Biochemist: The target is the acetolactate synthase 2 small subunit from a Gammaproteobacteria bacterium: MMHTFNIITLNQPAVVERLLRVVRHRSFAIHSLTVNAKDEQLTIELSVVGERPVEPLFNQIQKLYDVTNIGVTSSPPTSRIDS

The starting nanobody, numbered sequentially, is: EVQLVESGGGLVQPGGSLRLSCAASGRDVILPVMAWFRQAPGQEREFVAGITYFGGKTLYADSVRGRFTNSRDNSKNTLYLQMNSLRAEDTAVYYCAASLQLRRTGRRSPSTYDYWGQGTLVTVSS

Every structure here, and every verdict on whether binding rises, falls or holds, comes from computation rather than measurement.

In the binder's CDR1, Pro32 rests against the target's Phe58. Is Pro32Gln expected to increase affinity?

Structural biologist: Yes, a large increase is expected. Gln32 keeps Phe58 and also reaches the target's Gly71, so its length probably lets it bridge helix and strand. This becomes the template, the design that the next swap builds on.

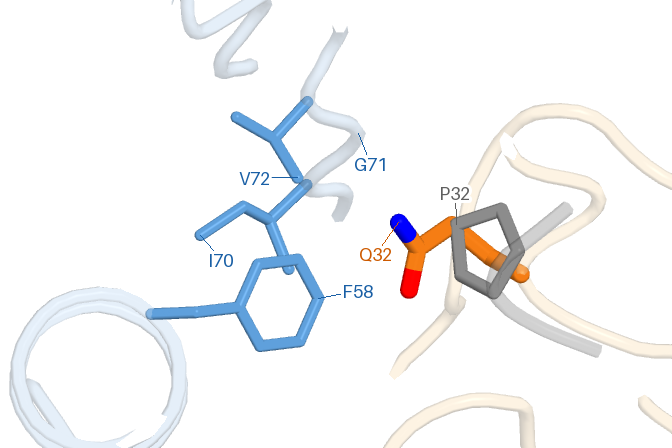
Pro32Gln beside the target's Phe58 and Gly71, with the old side chain gray, the new one orange and target residues blue. Dashes in these pictures mark polar contacts in a single prediction; the text follows the consensus of the predictions, so the two can differ.

Biochemist: Does Gln32Arg, replacing that bridge from Phe58 to Gly71, cost us any predicted binding?

Structural biologist: Yes, a great deal, and no reliable binding pose emerges. Arginine may be too long or too charged for this spot. Gln32 stays.

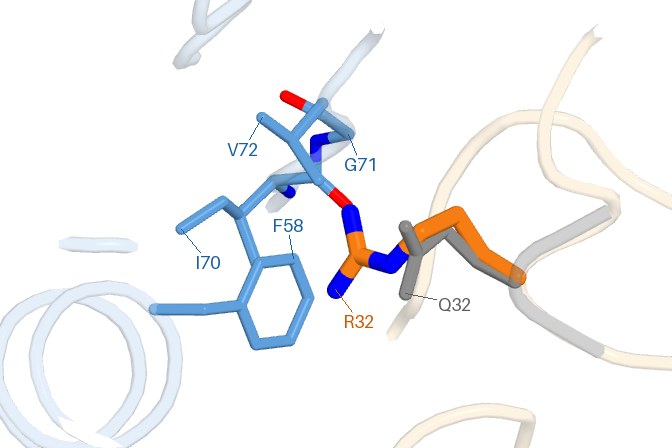
Gln32Arg laid onto the earlier pose, near the target's Phe58 and Gly71.

Biochemist: In CDR3, Leu102 lies against the target's Phe58 and Gln62 and pairs backbones with Ile70. Our Arg104 hydrogen-bonds to the backbone of Leu64, Tyr65 and Val67, and pairs with and leans on Thr68. Should Leu102Phe + Arg104Asn be considered a gain-of-binding variant?

Structural biologist: No, predicted binding falls sharply, so both swaps are dropped. The backbone pairings survive, but Phe102 trades Phe58 for Ile70, and the shorter Asn104 misses Leu64 and Tyr65. Elsewhere, our Arg103 gains the target's Asn69, while our Phe54 loses its Val54. Either swap could be responsible.

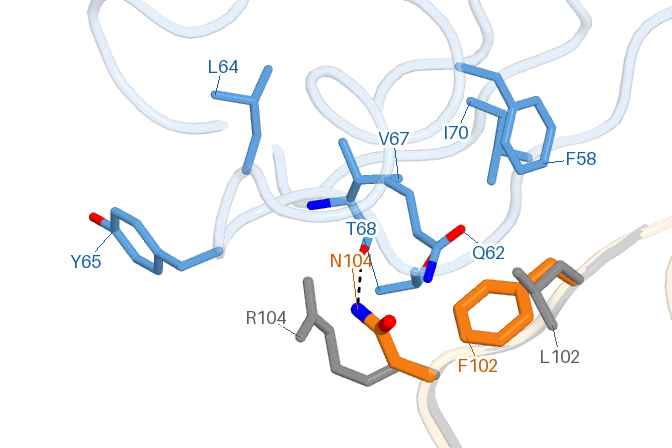
Leu102Phe + Arg104Asn with the target's Phe58, Gln62, Val67, Thr68 and Ile70.

Biochemist: Is Leu102Glu expected to improve on leucine's packing against Phe58 and Gln62?

Structural biologist: Yes, an increase in affinity is expected. Glu102 keeps the Ile70 backbone pairing and exchanges that packing for a hydrogen bond to Gln62, whose amide seems to suit a polar partner. It joins the template.

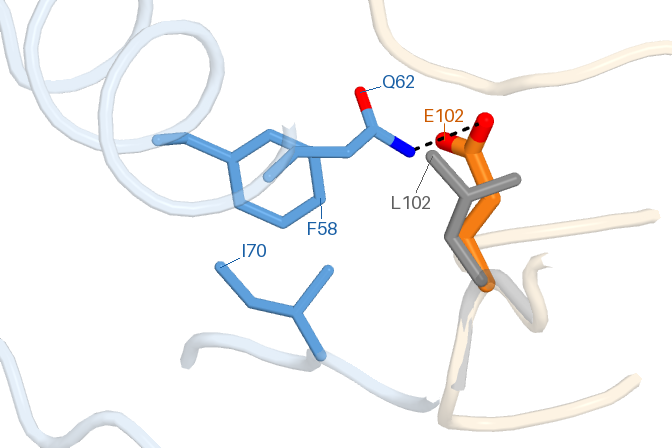
Leu102Glu with the target's Phe58, Gln62 and Ile70.

Biochemist: Our Gln101 hydrogen-bonds to the target's Asn69 and touches Ile70. Does Gln101Asp cost us anything?

Structural biologist: Yes, the predicted loss is large, with no dependable pose. A short, charged side chain may be hard to shield from water against this strand. We keep Gln101.

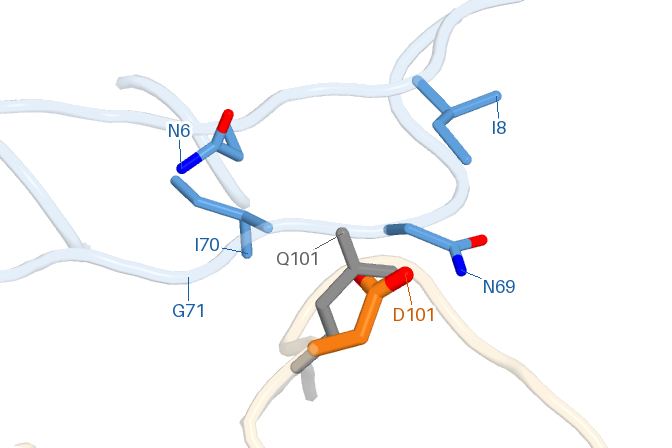
Gln101Asp laid onto the earlier pose, near the target's Asn69 and Ile70.

Biochemist: Our Gly55, in CDR2, only grazes the target's Glu55. Should Gly55Ala count as a gain?

Structural biologist: No, it loses heavily in the prediction, and glycine stays. Alanine grazes Glu55 too, so contacts don't explain it. Perhaps the loop needs a backbone shape that glycine adopts more easily.

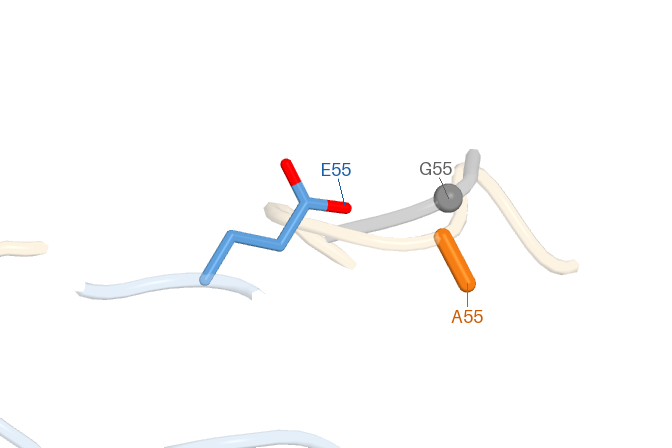
Gly55Ala beside the target's Glu55.

Biochemist: Next door, our Phe54 sits against the target's Glu55, Phe58 and Val72. Is Phe54Tyr expected to increase affinity?

Structural biologist: No; a large decrease is expected, so we reject it. Tyrosine keeps those partners, and our Glu102 even gains Phe58. The contacts offer no explanation, though burying a hydroxyl could be costly.

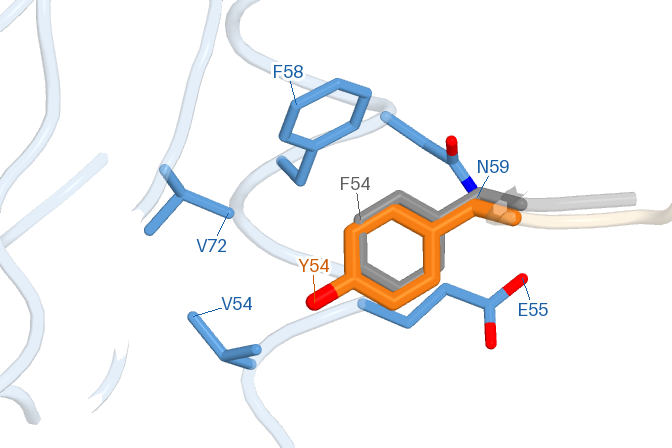
Phe54Tyr among the target's Glu55, Phe58 and Val72.

Biochemist: In the template, Arg104 bonds to the target's backbone at Gln62, Leu64, Tyr65 and Val67, besides holding Thr68. Does Arg104Lys cost us binding?

Structural biologist: No cost; predicted binding holds. Lysine keeps Tyr65, Val67 and Thr68, suggesting that a long, positive side chain reaching backbone carbonyls is enough. With no gain, the template keeps arginine.

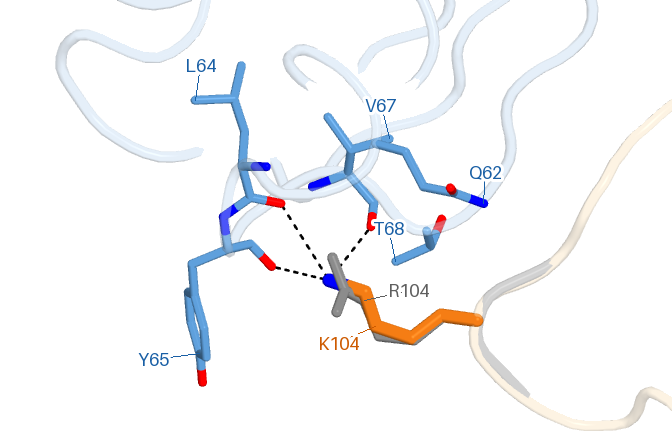
Arg104Lys with the target's Gln62, Leu64, Tyr65, Val67 and Thr68.

Biochemist: Should Phe54Ile, replacing the ring against Glu55, Phe58 and Val72, be considered a gain?

Structural biologist: No, modelled binding drops steeply and the pose is uncertain. Isoleucine is hydrophobic, but its branched shape probably cannot stand in for a flat ring. Phe54 remains.

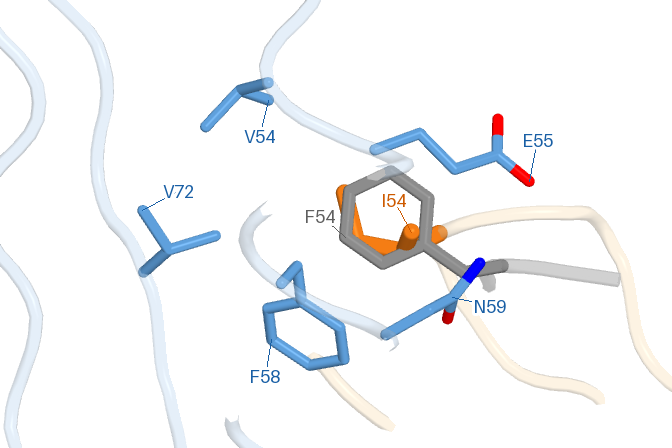
Phe54Ile near the target's Glu55, Phe58 and Val72.

Biochemist: One of that ring's partners, Glu55, is acidic. Is Phe54Lys expected to raise affinity?

Structural biologist: No; a large decrease is expected, again without a trustworthy pose. Any attraction to Glu55 apparently cannot make up for lost packing on Phe58 and Val72. The template stands.

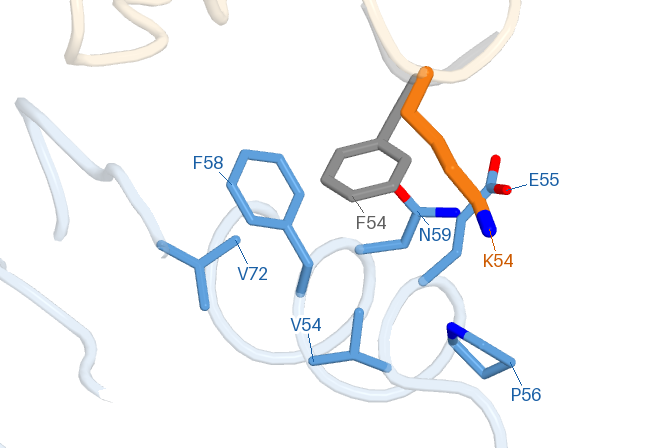
Phe54Lys laid onto the earlier pose, near the target's Glu55, Phe58 and Val72.

Biochemist: Our Ile30, in CDR1, brushes the target's Val72, while Arg104 grips the backbone from Gln62 to Thr68. Does Ile30Val + Arg104Tyr cost us anything?

Structural biologist: Yes, much of the predicted binding goes, and no convincing pose remains. Tyrosine probably cannot reproduce arginine's hydrogen bonds, but this round doesn't separate the swaps. Neither is kept.

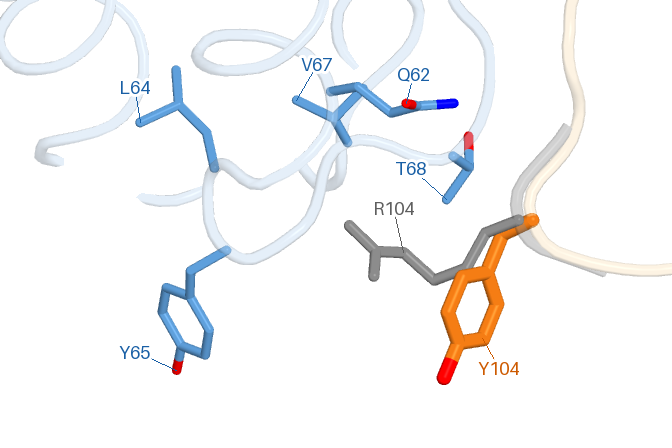
Arg104Tyr near the target's Gln62, Leu64, Tyr65, Val67 and Thr68.

Biochemist: Our Asp28, in CDR1, skims the target's Thr73, and Gln101 meets Asn69 and Ile70. Should Asp28Gln + Gln101Leu be considered a gain?

Structural biologist: Yes, it gains predicted binding, and both enter the template. Gln28 makes no lasting contact, while Leu101 gives up the hydrogen bond and nestles against the target's Asn6, Asn69 and Ile70. Broader packing across the strands is a plausible reason, although neither swap is tested alone.

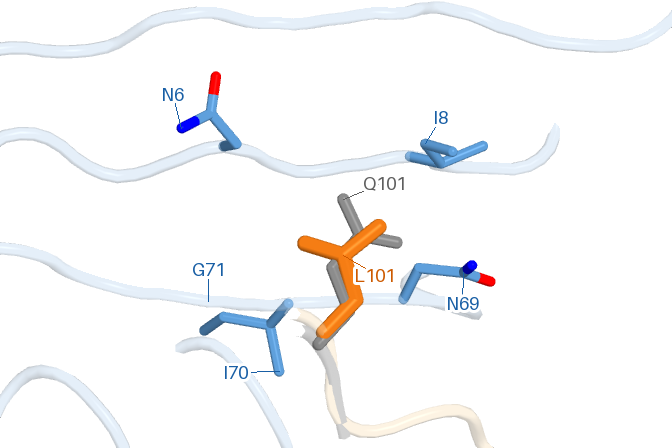
Gln101Leu with the target's Asn6, Asn69 and Ile70.

Biochemist: Our Arg103 makes only glancing contact with the target's Thr68 and Asn69. Is Arg103Pro expected to increase affinity?

Structural biologist: Yes, an increase is expected, and we carry it forward. Proline touches them just as lightly, so contacts don't account for it. It may stiffen CDR3 between residues 102 and 104, which both pair with the target's backbone.

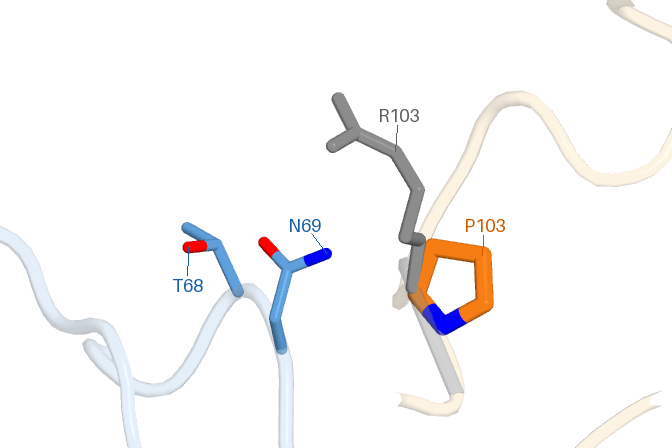
Arg103Pro beside the target's Thr68 and Asn69.

Biochemist: Ile30 now rests on the target's Val72. Does Ile30Thr cost us binding?

Structural biologist: No cost is predicted, and no gain, so Ile30 stays. Threonine hydrogen-bonds to the backbone of Val72, and its own backbone bonds to Thr73, apparently offsetting the lost packing.

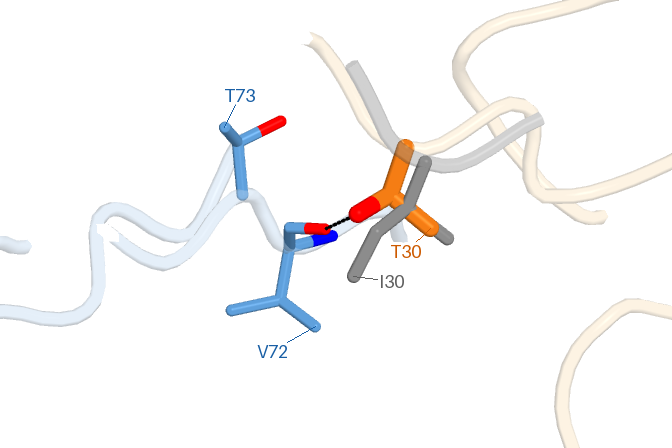
Ile30Thr with the target's Val72 and Thr73.

Biochemist: Should Phe54Leu, at the site formed by Glu55, Phe58 and Val72, count as a gain?

Structural biologist: No, the predicted loss is large, and we discard it. Leucine keeps Glu55 and Phe58 but trades Val72 for the target's Val54. Our Ile30 slides from Val72 to Thr73, and Gln32 loses Phe58 as Glu102 gains it. The phenyl ring seems to keep its neighbors seated too.

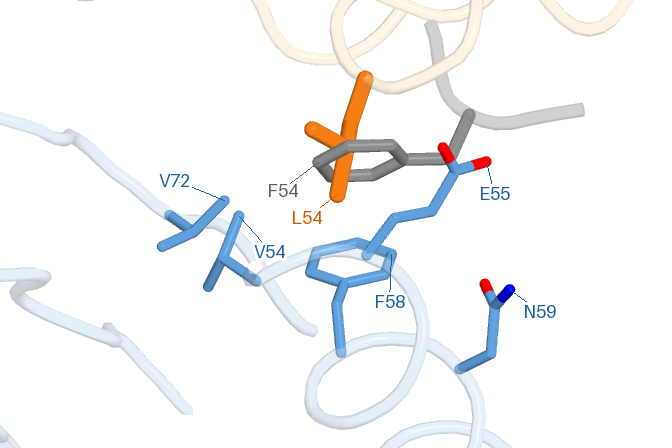
Phe54Leu among the target's Val54, Glu55, Phe58 and Val72.

Biochemist: Our Val29, in CDR1, leans on the target's Thr73. Is Val29Arg expected to increase affinity?

Structural biologist: No; essentially no change is expected. Arginine finds no stable partner, suggesting that the Thr73 contact contributes little. The template keeps valine.

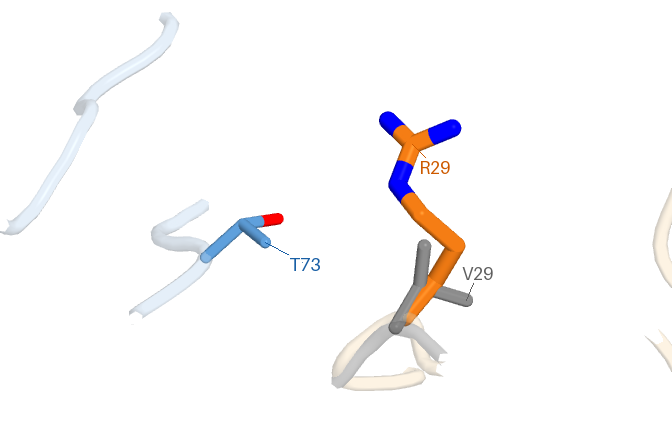
Val29Arg near the target's Thr73.

Biochemist: Arg104 currently bonds to the backbone of Gln62, Leu64 and Val67 and holds Thr68, while our Arg107, also in CDR3, has no consistent contact. Does Arg104Ile + Arg107Leu cost us anything?

Structural biologist: Yes, predicted binding is lost, so both arginines stay. Ile104 touches Gln62 and Thr68 and keeps the backbone pairing, but its side chain cannot donate hydrogen bonds. That is a likely cause, though Leu107, still away from the target, could contribute.

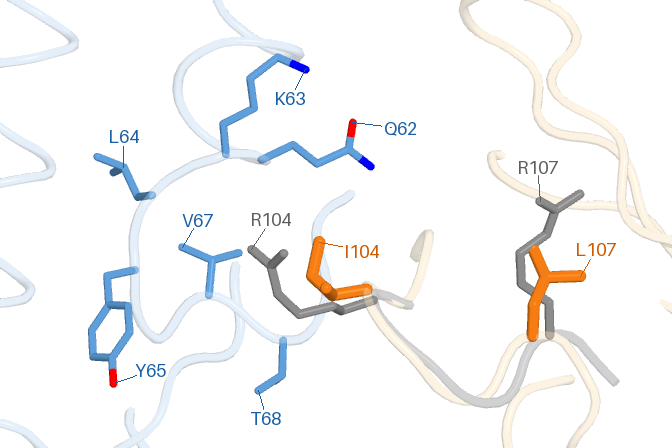
Arg104Ile + Arg107Leu with the target's Gln62, Leu64, Val67 and Thr68.

Biochemist: Our Leu100, in CDR3, hardly reaches the target's Ile70 and Gly71. Should Leu100Asn be considered a gain?

Structural biologist: No, predicted binding is neutral. Asparagine is equally remote from them, so this side chain probably matters little. Leu100 stays.

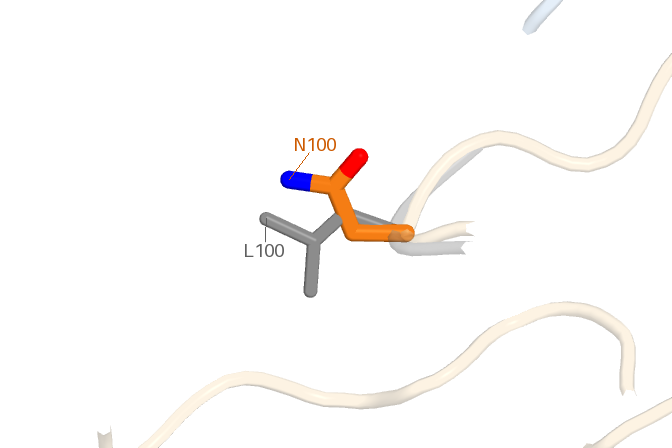
Leu100Asn, with no target residue close enough to be drawn.

Biochemist: Which design comes out best overall?

Structural biologist: The one carrying Asp28Gln + Pro32Gln + Gln101Leu + Leu102Glu + Arg103Pro. It is predicted to bind far better than the start, with a confidently modelled interface in which Gln32 also hydrogen-bonds to the backbone of the target's Val72.

Its sequence is: EVQLVESGGGLVQPGGSLRLSCAASGRQVILQVMAWFRQAPGQEREFVAGITYFGGKTLYADSVRGRFTNSRDNSKNTLYLQMNSLRAEDTAVYYCAASLLEPRTGRRSPSTYDYWGQGTLVTVSS

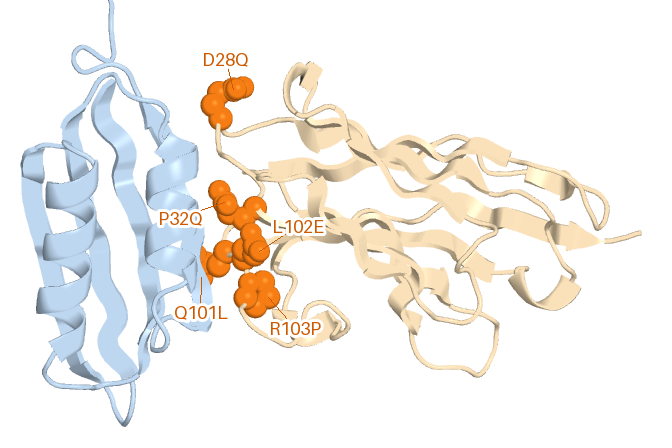
The final complex, with the target pale blue, the binder pale orange and side chains that differ from the start as orange spheres.

Biochemist: So what does this target want from a binder?

Structural biologist: The predictions favor a CDR3 that pairs backbones with the target's Ile70 and Thr68 through binder positions 102 and 104, with proline between them. They favor glutamate at 102 for the target's Gln62, and arginine or lysine at 104 for the backbone carbonyls beyond that helix. Leucine fits at 101, though its evidence comes from a paired swap.

Around the target's Phe58 and Val72, they favor glutamine at binder position 32 and phenylalanine at 54, followed by glycine. Positions 29, 30 and 100 look more forgiving. They argue against arginine at 32, aspartate at 101, alanine at 55 and every replacement tried for Phe54, and, less certainly, against giving up the positive side chain at 104.